User: The target, a GSKIP domain-containing protein from Tricholomatineae: MCSSDSPTHFFADELRRALAEQSFGLQTFHITTTENLHAKASATLLEGDEITISLTIRGYSVESNKPTVLSNLDDTVFESVENLLQSVSPKYEMKRHERWVRKLEGLLSVE

The starting 76-residue minibinder: NKKILKKILKIKKEFNKLNKLFNKAADFLEKKLKKAKKGSKEERRKVEKKAIAFFALYREFLKSIFEKLEQILKNQ

The two are predicted to dock like this:
């Protein structure tokens, strides 16, 4: 079973954990829906846009009222929050790339 | 078809750019591993830790690339 004591919190806990790990590439986020089989979060991208991220047993998906991000009719399901954020946020991609470069340079320069 | 190919070529370009840095790090670590074989046990352990960190980081990078490619093919 999941790591939480209650099934009603499993998806919210996982969504919170996953987004917290991506803090380097987000302005902010907060959980907005906690249900038995479904959690949602509001996330503000580095671009300034706000999206709603859903997590269910099928994976991660995006809801947005803005046509420039994704439509609320999009059925795209992502296997990871990283894949979702890479698909919707060029600045997240840039920050993730910079993070890899920094870590690689650390390996090359440490004696 | 053409749109898919353009997306794949963009990912390939991004992969090649960062992969060059990974190749440089791999060459550096190979040289240090060769040197550490002649060194103390502590020197070998330090270089081995760097090698483990390198492979973990490379694995993360490759996972990111494969997820992008898989998503493009799924959406088609």
């Amino acid at each position: 079973m999941c790591s939480s004591d209650s099934p009603t919190h499993f998806f919210a806990d996982e969504l919170r954990r996953a987004l917290a790990e991506q803090s380097f590439g987000l302005q902010t986020f907060h959980i907005t829906t906690t249900e038995n089989l479904h959690a949602k979060a509001s996330a503000t991208l580095l671009e300034g846009d706000e999206i709603t991220i859903s997590l269910t047993i099928r994976g991660y998906s995006v809801e947005s009222n803005k046509p420039t991000v994704l439509s609320n009719l999009d059925d795209t399901v992502f296997e990871s929050v990283e894949n979702l954020l890479q698909s919707v946020s060029p600045k997240y991609e840039m920050k993730r790339h910079e993070r890899w470069v920094r870590k690689l340079e650390g390996l090359l320069s440490v004696e | 078809n053409k749109k898919i190919l353009k997306k794949i070529l963009k990912i390939k370009k991004e992969f090649n750019k960062l992969n060059k840095l990974f190749n440089k790090a791999a060459d550096f670590l190979e040289k240090k591993l060769k040197k550490a074989k002649k060194g103390s046990k502590e020197e070998r352990r330090k270089v081995e830790k760097k090698a483990i960190a390198f492979f973990a980081l490379y694995r993360e990078f490759l996972k990111s690339i494969f997820e992008k490619l898989e998503q493009i093919l799924k959406n088609q």

Where do they meet?

Reply: Two binder helices lie against a mostly helical target surface. It runs from F78, N83 and Q86, past E93, R96 and H97, to W100, V101, K103, L104, L107 and L108. Throughout, residues numbered above 76 are the target's and the rest are the binder's. The structures are predictions, and each binding outcome is computed from their interfaces, not measured.

User: What does A53I, in helix 2, do?

Reply: It ranks better than the start and becomes the current lead. Alanine only grazes L107, while isoleucine packs against it, probably burying more hydrophobic surface.

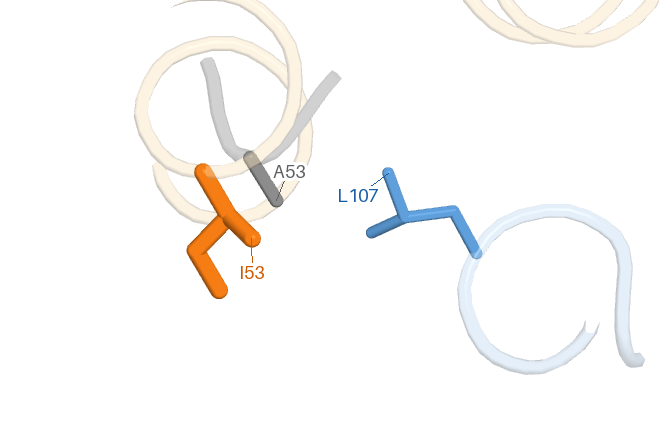
A53I beside L107, with the old side chain gray, the new one orange and target residues blue. Throughout, dashed lines are the polar contacts of just the one model drawn; the text follows the consensus of the predictions, so the two can differ.

User: How about A25Y and F28Y in helix 1, with E43Q and F61H in helix 2?

Reply: Predicted binding is greatly reduced, and the model cannot place the binder confidently. In the current lead, A25 and F28 touch L108, F61 rests on W100, and E43 has no lasting contact. Crowding or added polarity may be responsible, but no single mutation can be blamed.

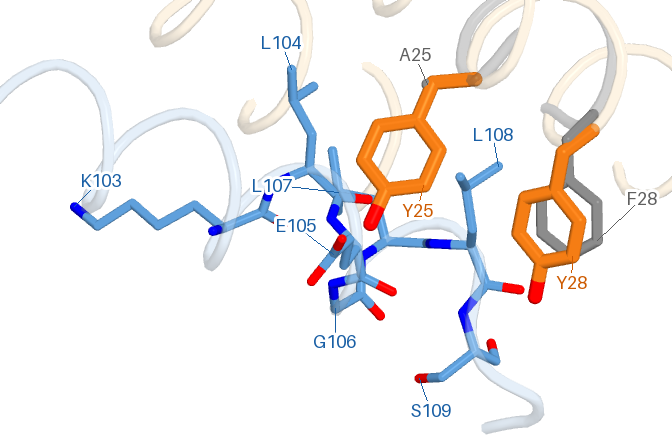
F28Y and A25Y near target residues K103 to S109, overlaid on the earlier design's pose.

User: And F28K alone?

Reply: Predicted binding is essentially unchanged, so F28 stays. Lysine packs on L108 as phenylalanine does, presumably through its hydrocarbon stem, so a ring seems optional here.

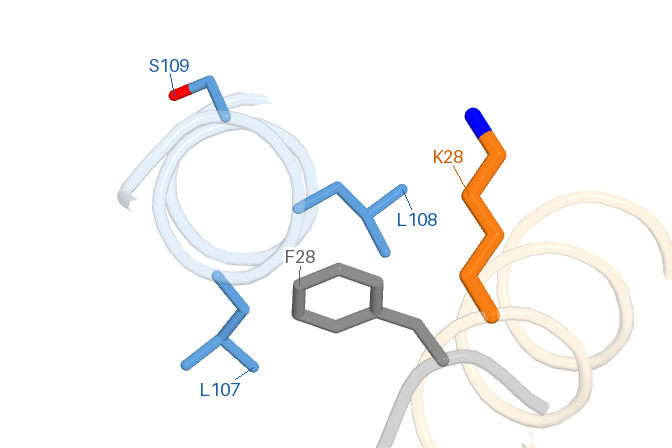
F28K with L107, L108 and S109.

User: What about K24Y, F28L, L57E and S64V together?

Reply: This design ranks far worse and is dropped. In helix 1, Y24 loses lysine's faint contact with L108, which L28 still touches. In helix 2, E57 adds a salt bridge to K103, and V64 keeps W100 but trades a hydrogen bond to Q86 for packing on R96. A charge beside the hydrophobic W100 and L104 may cost more than its salt bridge repays, though that mutation is not isolated.

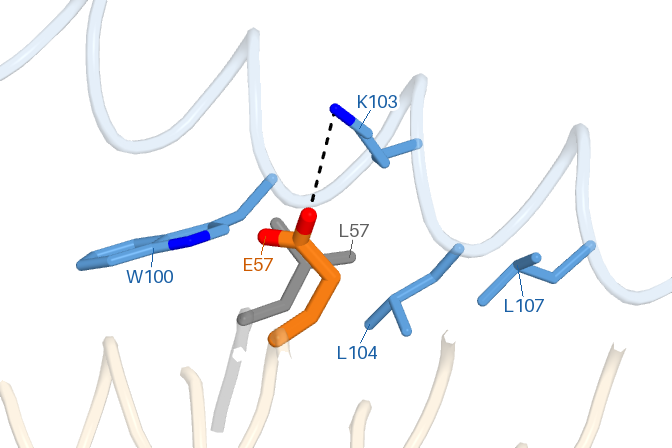
L57E among W100, K103, L104 and L107.

User: What happens with just L57A?

Reply: The binder is far less likely to bind, by the model, and has no reliable placement. L57, which stays, packs against K103. Alanine probably leaves a gap in the middle of the interface.

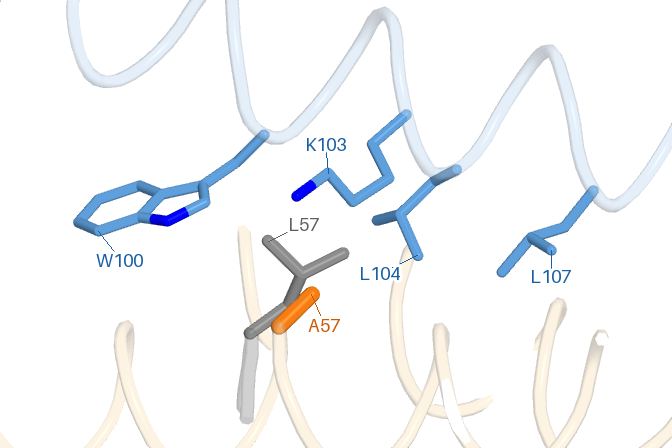
L57A among W100, K103, L104 and L107.

User: And F22Y, in helix 1?

Reply: Predicted binding is much weaker, with no dependable pose, so F22 remains. Its ring packs on L104. Tyrosine adds only a hydroxyl, which suggests this spot lacks either room or a hydrogen-bond partner for it.

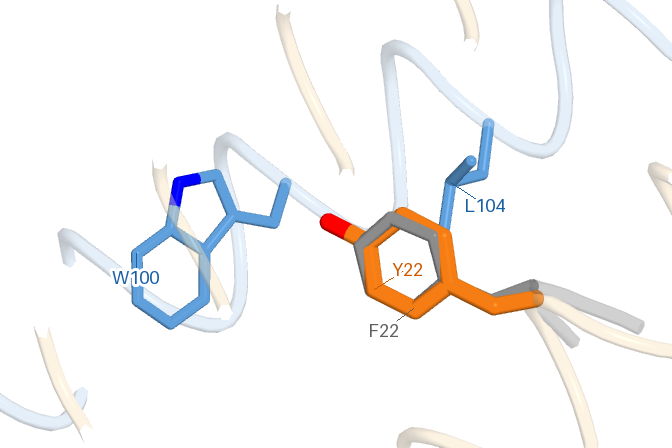
F22Y with W100 and L104.

User: What does E67F do, late in helix 2?

Reply: Predicted binding is improved, and this becomes the current lead. Glutamate hydrogen-bonds to S80 and touches N83. Phenylalanine gives up the bond, keeps N83 and reaches F78 in a target loop, and that aromatic packing plausibly outweighs the loss. Elsewhere, L57 gains L104 while K68 leaves Q86.

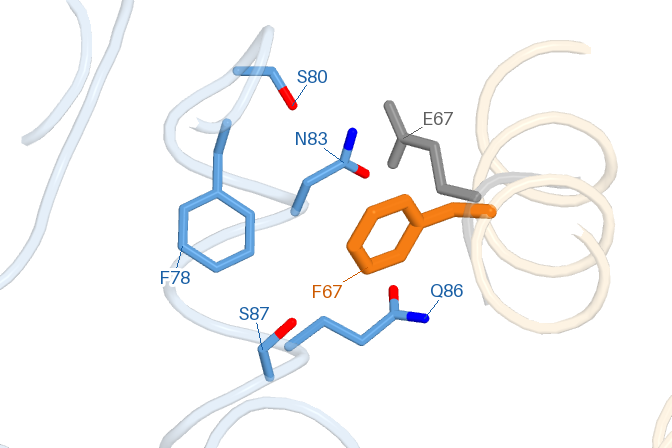
E67F with F78, S80, N83, Q86 and S87.

User: How do E14I, L18F and K32H in helix 1 fare with L57V?

Reply: The design ranks better, and all four enter the current lead. I14 removes a negative charge near E93 and packs on H97. F18 spans H97, W100 and V101, where leucine touches only W100. V57 adds W100 to its K103 and L104 contacts, while position 32 stays off the target. Elsewhere, E60 gains a salt bridge to R96, K50 bonds to the L107 backbone, and L21 loses V101. Less repulsion and broader packing could both help, but the credit cannot be divided.

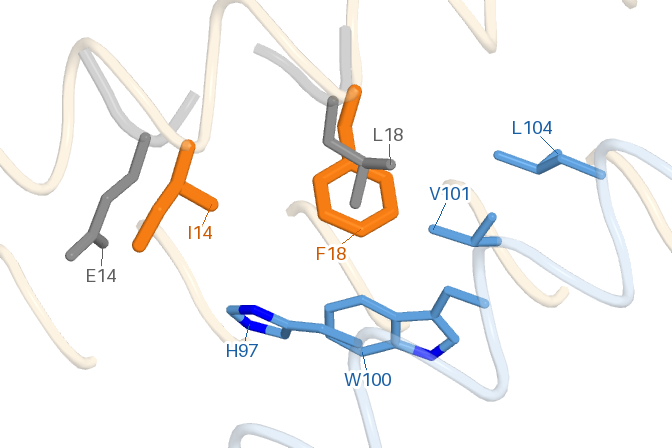
L18F and E14I with H97, W100, V101 and L104.

User: What about K50F, in helix 2?

Reply: Predicted binding is weaker, so K50 is kept. Lysine packs on L107 and hydrogen-bonds to the backbone of L107 and S109. Phenylalanine retains only the packing, while F28 and F54 lose L107 and the E60 salt bridge opens. The ring may disturb its neighbors as well as removing the bonds.

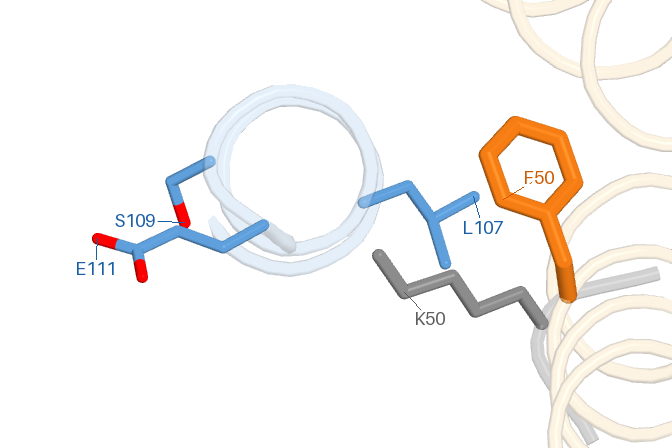
K50F with L107, S109 and E111.

User: And E60I, further along that helix?

Reply: It ranks far worse, with no trustworthy pose, and is discarded. E60 pairs with R96 and both hydrogen-bonds to and packs on W100. Isoleucine can make neither polar interaction, which likely explains the drop.

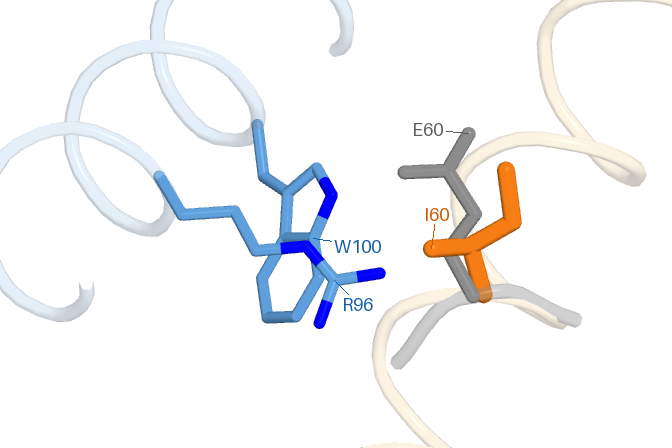
E60I with R96 and W100, overlaid on the earlier design's pose.

User: What if F28K is combined with I52A, A56Q and K68S in helix 2?

Reply: Predicted binding is about the same, and the current lead stands. K28 keeps L108 but not L107, positions 52 and 56 stay off the target, and S68 swaps a salt bridge with E93 for a hydrogen bond to Q86. K50's backbone bonds and E60's salt bridge also vanish, while K50, I53 and F67 gain packing. Those polar links therefore seem replaceable, and may not fully explain the K50F and E60I results.

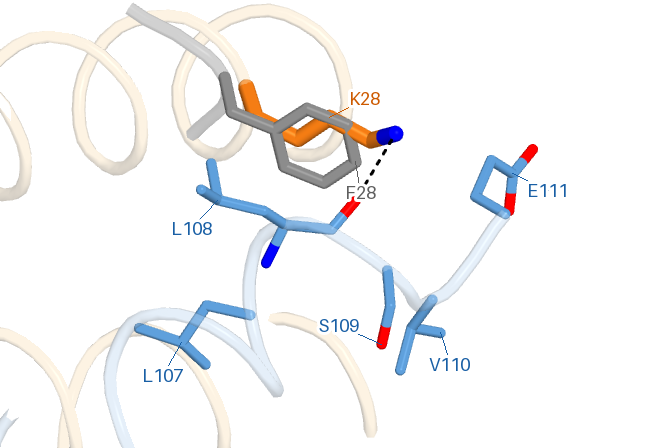
F28K beside target residues L107 to E111.

User: What does F61R do?

Reply: It makes the design much less likely to bind, by the model, so F61 stays. Arginine still packs on W100, F18 and L21 gain contacts, and E60 loses R96. These contacts hardly explain so large a drop, though burying a charge in place of a hydrophobic ring could.

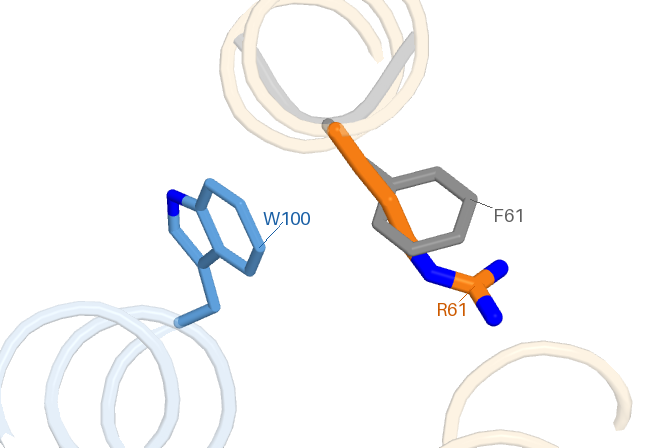
F61R with W100.

User: How about F18L, L21H, F61W and F67Y?

Reply: Predicted binding is reduced, and none is kept. In helix 1, L18 holds only W100, H21 touches V101 instead of L104, and I14 loses H97. W61 still meets W100, and Y67 retains F78 and N83 while adding a hydrogen bond to S87. Thinner packing around H97 may outweigh that bond, but the mutations are not separated.

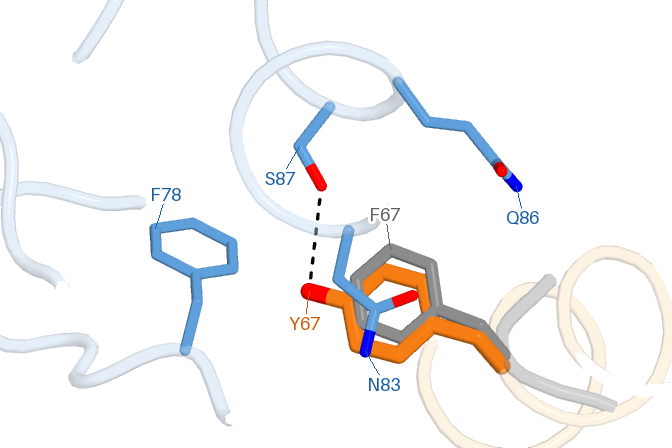
F67Y with F78, N83, Q86 and S87.

User: And F18D, F22H, F54M and F67W?

Reply: This design ranks far worse, cannot be placed confidently and is set aside. It replaces four phenylalanines, which cover H97, W100 and V101 (F18), L104 (F22), L107 (F54, in helix 2), and F78 and N83 (F67). Putting polar aspartate and histidine against hydrophobic surface is a plausible cause, although any of the four could contribute.

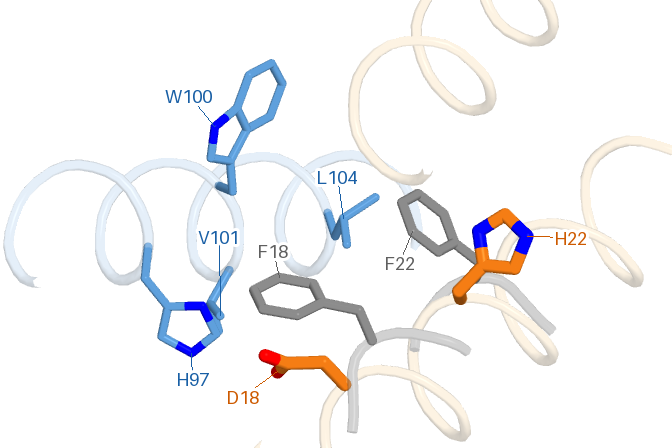
F18D and F22H with H97, W100, V101 and L104.

User: What about K46N, early in helix 2?

Reply: Predicted binding holds level, and K46 remains. Lysine forms a salt bridge with E111, the target's terminal residue, while asparagine makes no lasting contact. Such a peripheral, probably exposed pair seems to add little.

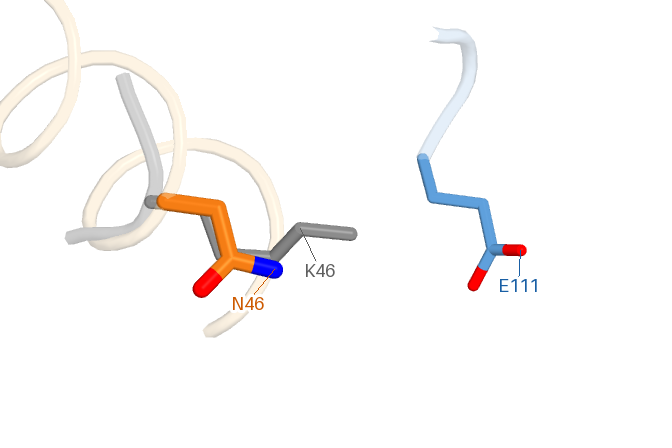
K46N with E111.

User: And A25V, in helix 1?

Reply: It ranks about the same and is not adopted. Alanine merely brushes L107 and L108, whereas valine packs on both and on L104, and L21 regains V101. The contacts do not explain why this brings no gain.

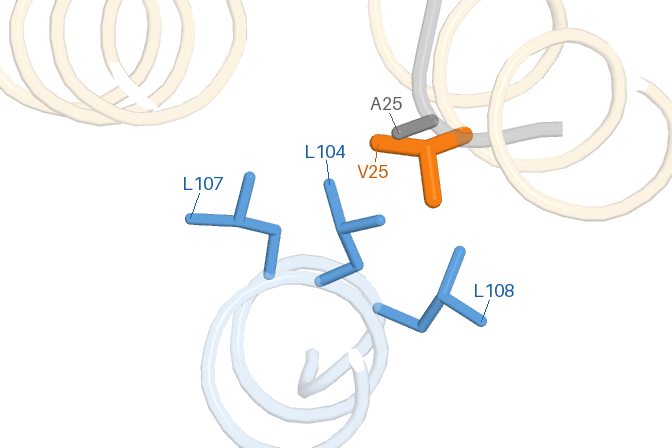
A25V with L104, L107 and L108.

User: Which design is best overall?

Reply: The one carrying E14I, L18F, K32H, A53I, L57V and E67F. It ranks far better than the start, with a confidently predicted interface.

Its sequence: NKKILKKILKIKKIFNKFNKLFNKAADFLEKHLKKAKKGSKEERRKVEKKAIIFFAVYREFLKSIFFKLEQILKNQ

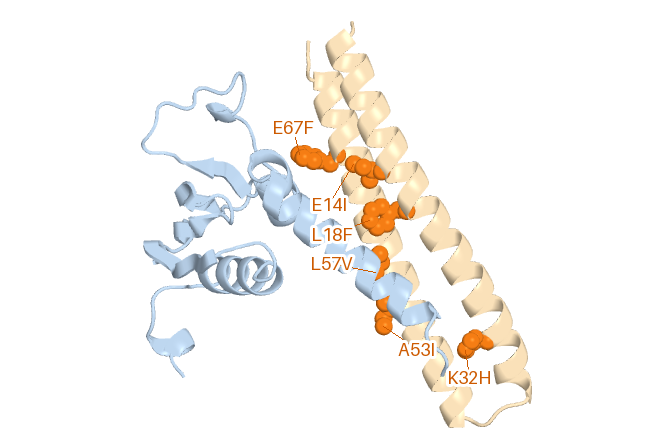
The whole final complex, with the target pale blue, the binder pale orange and side chains that differ from the start as orange spheres.

User: What does this target want from a binder?

Reply: The predictions favor hydrophobic cover along the target helix from H97 to L108. That means phenylalanine at 22 against L104 and at 61 against W100, isoleucine at 53 against L107, and leucine or valine at 57. I14 and F18 near H97 are supported only as part of a group, and F54 on L107 is never changed alone. At the site's other end, F67 against F78 is favored over glutamate.

Two polar residues are preferred to the hydrophobic replacements tried: E60 beside R96 and W100, and K50 beside the L107 and S109 backbone. Positions 25, 28 and 46 tolerate valine, lysine and asparagine respectively, without gain.

The predictions argue against a hydroxyl on F22, a positive charge at 61 and shrinking 57 to alanine. They also caution that an extra contact or salt bridge does not guarantee a better design.